Client: My target is a DUF2960 domain-containing protein from Ferrimonadaceae, possibly just one domain of it: MALKLQYTYKGHTKVVGYANDKHHSMFEAAAAAEGLDLKRYQMLEQQVQMSTRDKKAHRDFRDNYFRDLGFSDIQVIRDEA

The starting design is this antibody Fv, numbered sequentially along each chain: VH: DVQLQESGPSLVKPSQTLSLTCSVTGDSMLLIFYSWIRKFPGNRLEYMGYVDFDGKAKYNPSLKSRISITRDTSKNQYYLDLNSVTTEDTATYYCANISLGYWGQGTLVTVSA VL: DIVLTQSPATLSVTPGNSVSLSCRASQSVSNYLHWYQQKSHESPRLLIKYASERASGIPSRFRGRGRGTRFRLSINSVETEDFGMYFCQQNNNFPTTFGGGTKLEIK

Co-folded model of the target and the binder:
Amino acid sequence: MALKLQYTYKGHTKVVGYANDKHHSMFEAAAAAEGLDLKRYQMLEQQVQMSTRDKKAHRDFRDNYFRDLGFSDIQVIRDEA
Amino acid sequence: DVQLQESGPSLVKPSQTLSLTCSVTGDSMLLIFYSWIRKFPGNRLEYMGYVDFDGKAKYNPSLKSRISITRDTSKNQYYLDLNSVTTEDTATYYCANISLGYWGQGTLVTVSA
Amino acid sequence: DIVLTQSPATLSVTPGNSVSLSCRASQSVSNYLHWYQQKSHESPRLLIKYASERASGIPSRFRGRGRGTRFRLSINSVETEDFGMYFCQQNNNFPTTFGGGTKLEIK
């Protein structure tokens, strides 16, 4: 059984291989699949982590950032074929 | 590189509203949390609250009904309003992004009749 | 609110010697304990974040350690530029709170 990453980027849905031990999250994996640099995201995300312990604020920041990059429907799926 | 600077009155009368502005210059896109902190005579620091990347504020419960922190992202400014001040509100007021260690130079506000 | 108690209140040292500053929390703050330096007429400067991680541009002579309720800041071979106030700060629980400070002064 293999894990796959499904996401929509700028209106185009893709499925790629997903190695969970290679990326810390499906969001990082999706950005890597599109060749996007997350240096700025990581710097801003550190501010959120240090500024608040509210997990909803952490999730909202991540979701908004990736939406603004053009992502939607990022999910990990299990391929049993 | 980012700079923060506080501006506003240095003297406020009891019962009035203390209003301060924090102006952000340089690479302001690095800052997504904006805090107000004050330092009382005797060097005690008090965290007043913040406004976040969504424009949502959270306040120290000790100030809850008296404080408002807002922002204008088009001007790179954020604001402190503290209502119904007393002489106990005399302090040096700082705006800051404490997570990245950016602080303004501080502005002394004296509350006196 | 979480109370942070710093000791000693004042620490006199001859440049070149090493010192250690204490911060105790009234309850666990995990590693969400940070250290600042503030010199006279200057704004606070972040030194250490998350108990032990030096902030950008901070010399290696500054070292933090601790977890839970007990934290220390060490300064090896104190330099003349190091004199001033040192504060600990926690953000494990809202509101963020600060210690009362330790004044590092020349002996």

How does it sit?

Consultant: All structures and binding effects here are computed, not measured. The Fv covers a mostly helical patch. Heavy Ile32, Phe33 and Phe53 lie over target Leu44, Val48 and Phe61, while heavy Leu30, Ile32 and Asn97 hydrogen-bond to target Gln47. Light His34, Lys49 and Tyr50 surround target Met50, and light Tyr32 rests against target Arg53.

Client: What does heavy Ser99Ala, in CDR-H3, do?

Consultant: The predicted effect is positive. Alanine keeps serine's contacts with target Gln47 and Met50, and heavy Phe33 gains a backbone hydrogen bond to Gln47. A small nonpolar group probably suits the neighbouring methionine better than a hydroxyl. This becomes the template, the design that further replacements build on.

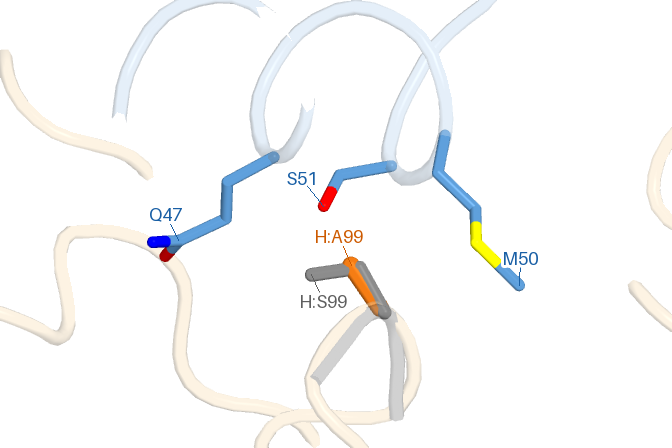
Heavy Ser99Ala beside target Gln47, Met50 and Ser51, with the old side chain gray, the new one orange and target residues blue. Dashes in these pictures mark polar contacts in a single prediction; the text goes by what most predictions agree on, which may be fewer bonds.

Client: And heavy Met29Asp, Asp54Asn, Ala99Pro and Leu100Lys together?

Consultant: Predicted affinity is about level, so the template stays. Asp29 forms a salt bridge with target Arg40, and Asn54 removes a negative charge near target Asp60. However, Lys100 only grazes target Gln47, and heavy Phe53 leaves target Val48. Gains and losses may cancel.

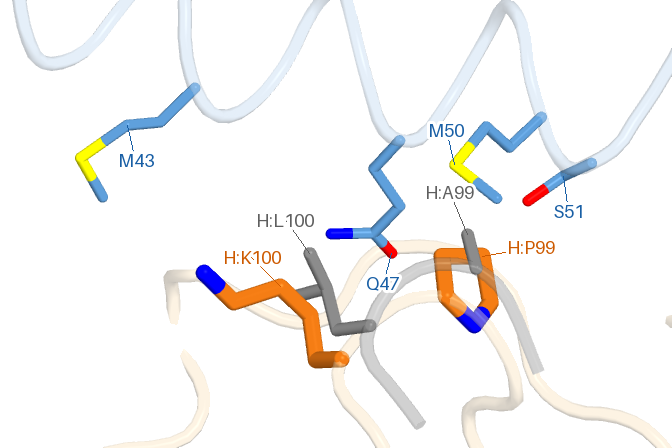
Heavy Ala99Pro and Leu100Lys with target Met43, Gln47, Met50 and Ser51.

Client: What about heavy Tyr50His, Phe53Asn, Asp54Asn and Asn97Tyr?

Consultant: That variant comes out far behind in the prediction, with no reliable placement on the target. It gives up Phe53's hydrophobic contact with target Val48 and Phe61, and Asn97's hydrogen bond to target Gln47. Either could matter.

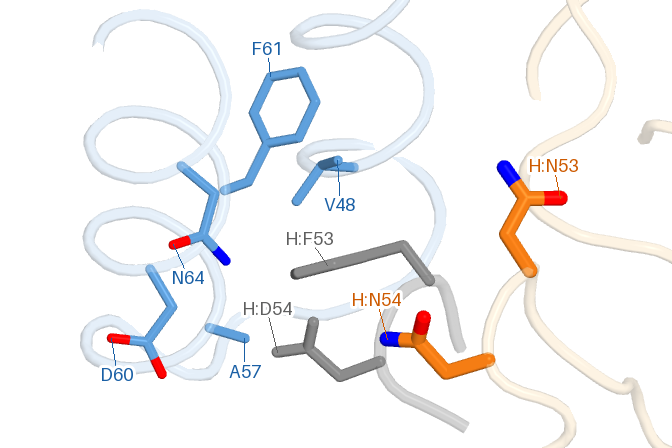
Heavy Phe53Asn and Asp54Asn with target Val48, Ala57, Asp60, Phe61 and Asn64.

Client: Light Asn91Ser, in CDR-L3?

Consultant: It is expected to hurt. Asparagine hydrogen-bonds to the backbone of target Met50, whereas serine hardly reaches that residue and is probably too short.

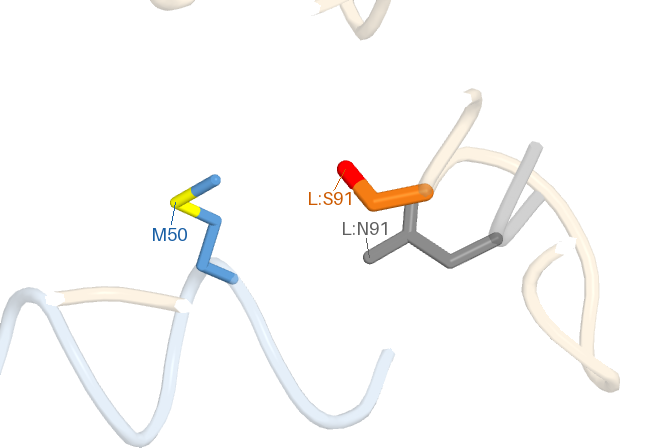
Light Asn91Ser beside target Met50.

Client: Suppose heavy Phe33His joins light Tyr32Gln, His34Ile and Tyr50Asn.

Consultant: Predicted affinity falls sharply, and the binding position becomes uncertain. The original rings cover target Val48, Met50 and Arg53. Changing them all plausibly strips away too much close packing, though no single replacement can be blamed.

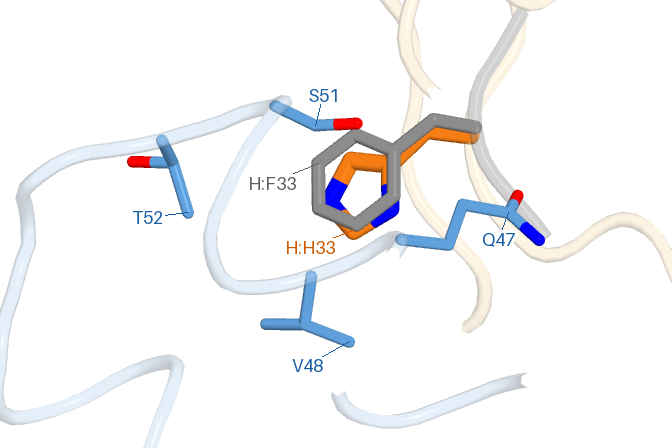
Heavy Phe33His, with the variant laid onto the earlier design's pose, near target Gln47, Val48, Ser51 and Thr52.

Client: How about heavy Phe53Ser, Ile98Gln and Leu100Asp with light Tyr50Val?

Consultant: The predicted effect is strongly negative, with no trustworthy arrangement of the complex. Smaller or more polar groups replace side chains lying against target Val48, Phe61, Gln47 and Met50, so lost hydrophobic contact is a likely cause.

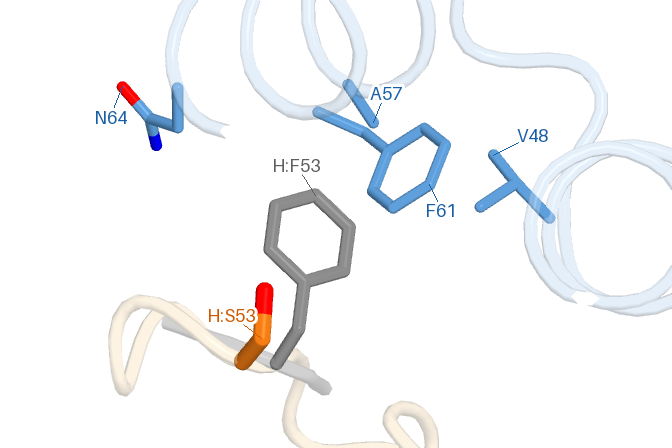
Heavy Phe53Ser with target Val48, Ala57, Phe61 and Asn64.

Client: And heavy Leu31Lys, Ile32Ser and Asn97Ala with light Tyr32Asp?

Consultant: This is predicted to bind more weakly. The binder shifts, and the hydrogen bonds from heavy positions 30, 32, 33 and 97 to target Gln47 disappear. Ser32 merely brushes target Phe61. Light Asp32 gains a salt bridge with target Arg53, apparently too little to compensate.

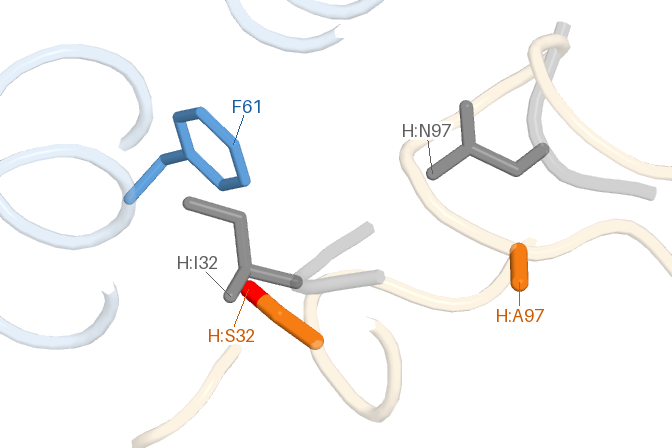
Heavy Ile32Ser and Asn97Ala near target Phe61, with the old binder laid onto the new pose.

Client: What does heavy Leu31Ile do alone?

Consultant: It makes little predicted difference. Both side chains only skim target Gln47, suggesting a peripheral position. A salt bridge appears between heavy Asp27 and target Arg40, but the template is unchanged.

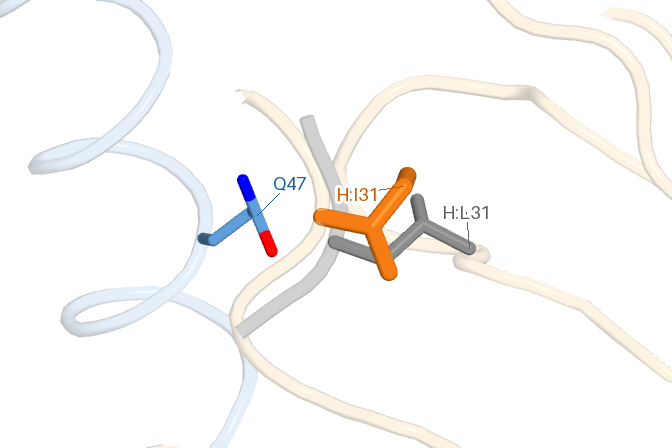
Heavy Leu31Ile beside target Gln47.

Client: Heavy Phe53Tyr, in CDR-H2?

Consultant: Predicted affinity falls. Phenylalanine nestles against target Val48 and Phe61, while tyrosine loses Val48 and scarcely meets Phe61. The added hydroxyl seems a poor fit for this hydrophobic spot.

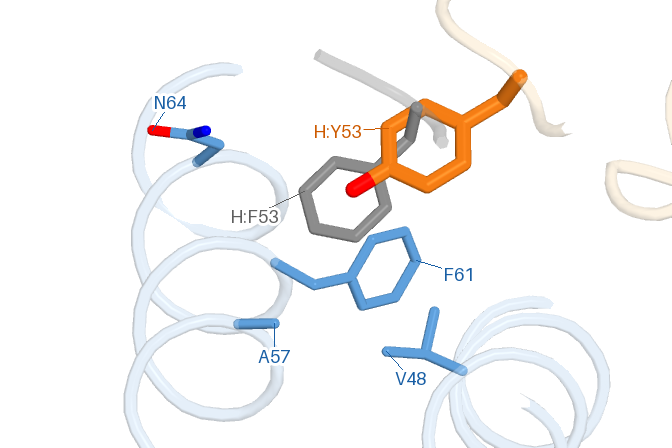
Heavy Phe53Tyr with target Val48, Ala57, Phe61 and Asn64.

Client: And heavy Phe33Leu, in CDR-H1?

Consultant: It comes out behind in the prediction. Leucine still meets target Val48 and Ser51, but loses target Thr52 and the backbone hydrogen bond to target Gln47. The larger ring may hold the loop where that bond can form.

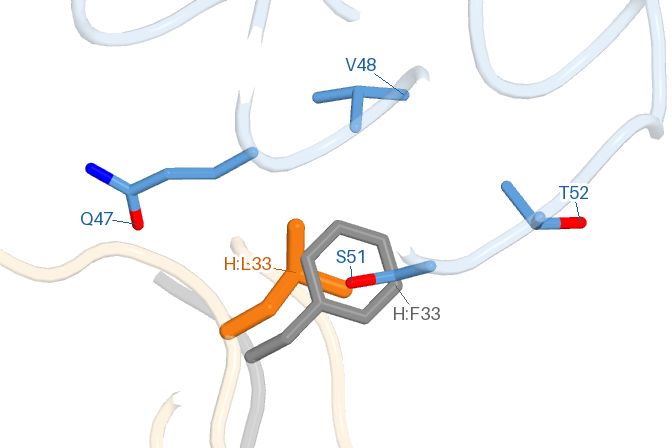
Heavy Phe33Leu with target Gln47, Val48, Ser51 and Thr52.

Client: What if a step combines heavy Leu31Ile, Ile32Val and Phe33Tyr with light Tyr32Arg?

Consultant: It is predicted to bind much more tightly and becomes the template. Heavy Val32 and Tyr33 keep their backbone hydrogen bonds to target Gln47, though they give up target Leu44 and Thr52. Light Arg32 lies along target Arg53, as tyrosine does, and adds hydrogen bonds to the backbone of target Gln49 and Met50. Those may outweigh the repulsion between the arginines, but the gain belongs to the whole set.

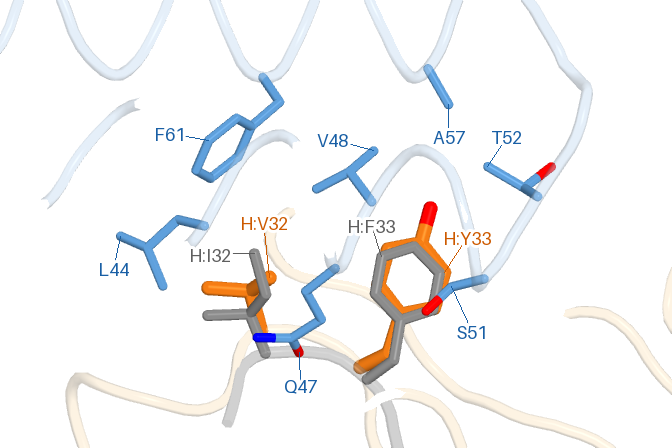
Heavy Phe33Tyr and Ile32Val with target Leu44, Gln47, Val48, Ser51, Thr52, Ala57 and Phe61.

Client: From there, heavy Val32Ile, Tyr33Phe and Leu100Asn with light Arg32Lys?

Consultant: The predicted effect is negative. Heavy Ile32 and Phe33 regain target Leu44 and Thr52, but Asn100 loosens its contact with target Gln47, and light Lys32 finds no lasting partner. That hints that arginine's broad hydrogen-bonding tip matters more than its charge, although this step cannot isolate it.

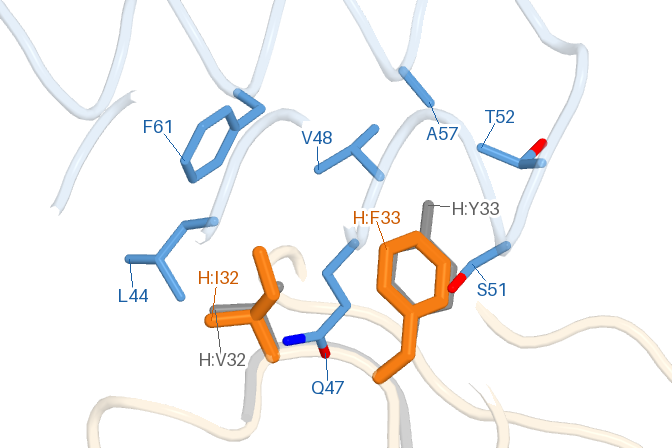
Heavy Tyr33Phe and Val32Ile with target Leu44, Gln47, Val48, Ser51, Thr52, Ala57 and Phe61.

Client: Heavy Met29Ser?

Consultant: Predicted binding is essentially unchanged, and the template stays. Serine hydrogen-bonds to target Arg40, which methionine only brushes here. A bond at this edge may gain little over bonding to water.

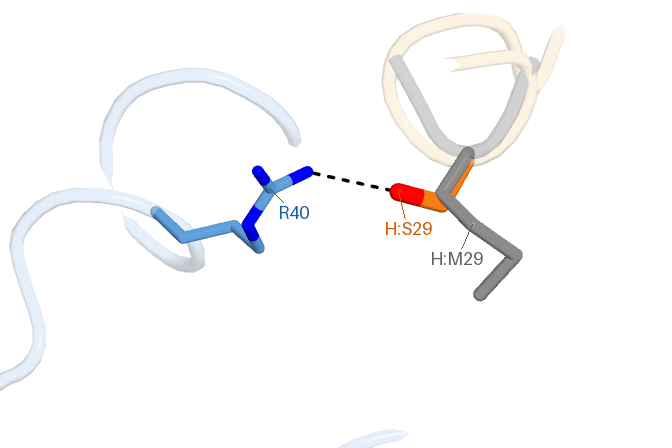
Heavy Met29Ser beside target Arg40.

Client: What about heavy Ile31Leu and Asp54Phe with light His34Arg and Tyr50Leu?

Consultant: Together they are expected to hurt. Heavy Phe54 trades a hydrogen bond to target Asn64 for packing against target Phe61, Asn64 and Tyr65. Meanwhile, light Arg34 and Leu50 largely let go of target Met50, and heavy Tyr33 loses its bond to target Gln47. Those losses probably dominate.

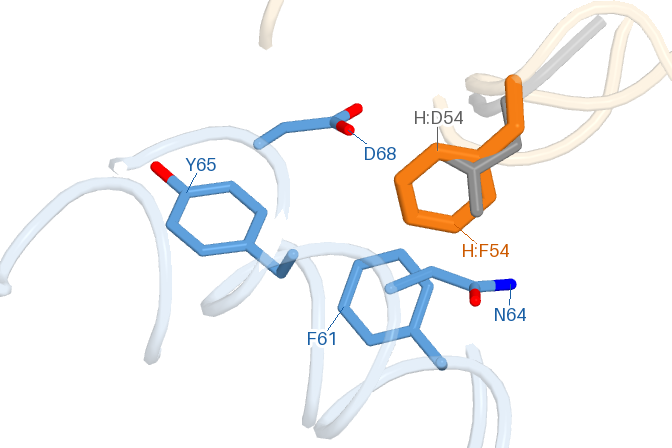
Heavy Asp54Phe near target Phe61, Asn64, Tyr65 and Asp68, with the old binder laid onto the new pose.

Client: Light Thr96His, in CDR-L3?

Consultant: The variant is predicted to bind more weakly. Histidine reaches target Ser51, where threonine has no lasting contact, but light Arg32 loses its hydrogen bond to target Met50. The extra bulk may nudge the chains out of register.

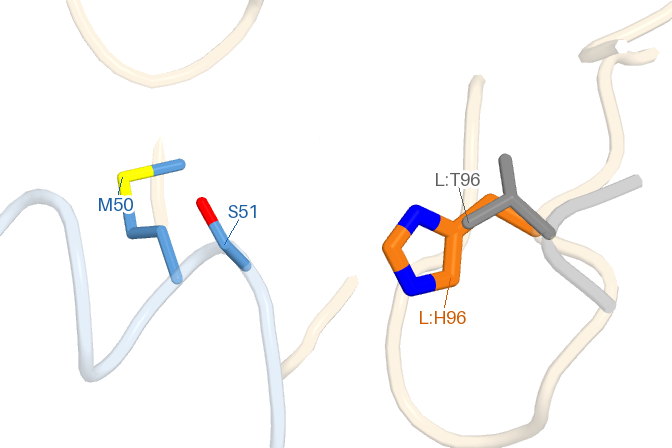
Light Thr96His with target Met50 and Ser51.

Client: And heavy Phe53Tyr on the current template?

Consultant: Predicted affinity falls here too. Tyrosine keeps target Phe61 but loses Val48 and Asp60. The hydrogen bonds from heavy Asp54 to target Asn64 and light Arg32 to target Met50 also go, again suggesting that the hydroxyl disturbs the fit.

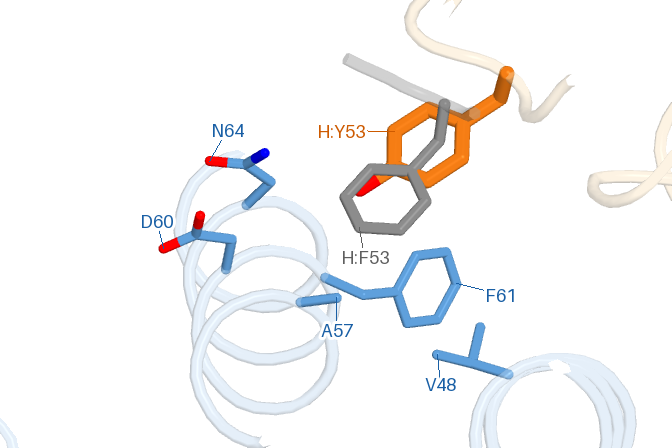
Heavy Phe53Tyr with target Val48, Ala57, Asp60, Phe61 and Asn64.

Client: Which design is best overall?

Consultant: The one carrying heavy Leu31Ile, Ile32Val, Phe33Tyr and Ser99Ala with light Tyr32Arg. It comes out far ahead of the start in the prediction, though its modelled interface is only moderately certain.

Its sequence is: VH: DVQLQESGPSLVKPSQTLSLTCSVTGDSMLIVYYSWIRKFPGNRLEYMGYVDFDGKAKYNPSLKSRISITRDTSKNQYYLDLNSVTTEDTATYYCANIALGYWGQGTLVTVSA VL: DIVLTQSPATLSVTPGNSVSLSCRASQSVSNRLHWYQQKSHESPRLLIKYASERASGIPSRFRGRGRGTRFRLSINSVETEDFGMYFCQQNNNFPTTFGGGTKLEIK

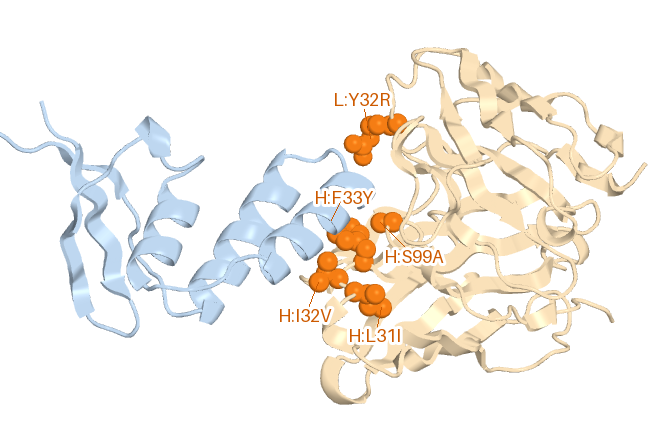
The whole final complex, with the target pale blue, the binder pale orange and side chains that differ from the start as orange spheres.

Client: So what does this target want from a binder?

Consultant: The predictions favor hydrogen bonds to target Gln47, from the backbone of heavy 30, 32 and 33 and from heavy Asn97. Over target Val48 and Phe61, they favor a branched hydrophobic residue at heavy 32, tyrosine or phenylalanine at heavy 33, and phenylalanine at heavy 53. Around target Met50, they favor alanine at heavy 99, asparagine at light 91 and, on evidence from combined replacements only, arginine at light 32 and the original rings at light 34 and 50.

They argue against tyrosine at heavy 53, leucine at heavy 33, serine at light 91, histidine at light 96, and shrinking or polarizing several packing residues at once. Extra polar contacts with target Arg40 bring no clear predicted gain, so the central contacts with Gln47, Val48, Met50 and Phe61 come first.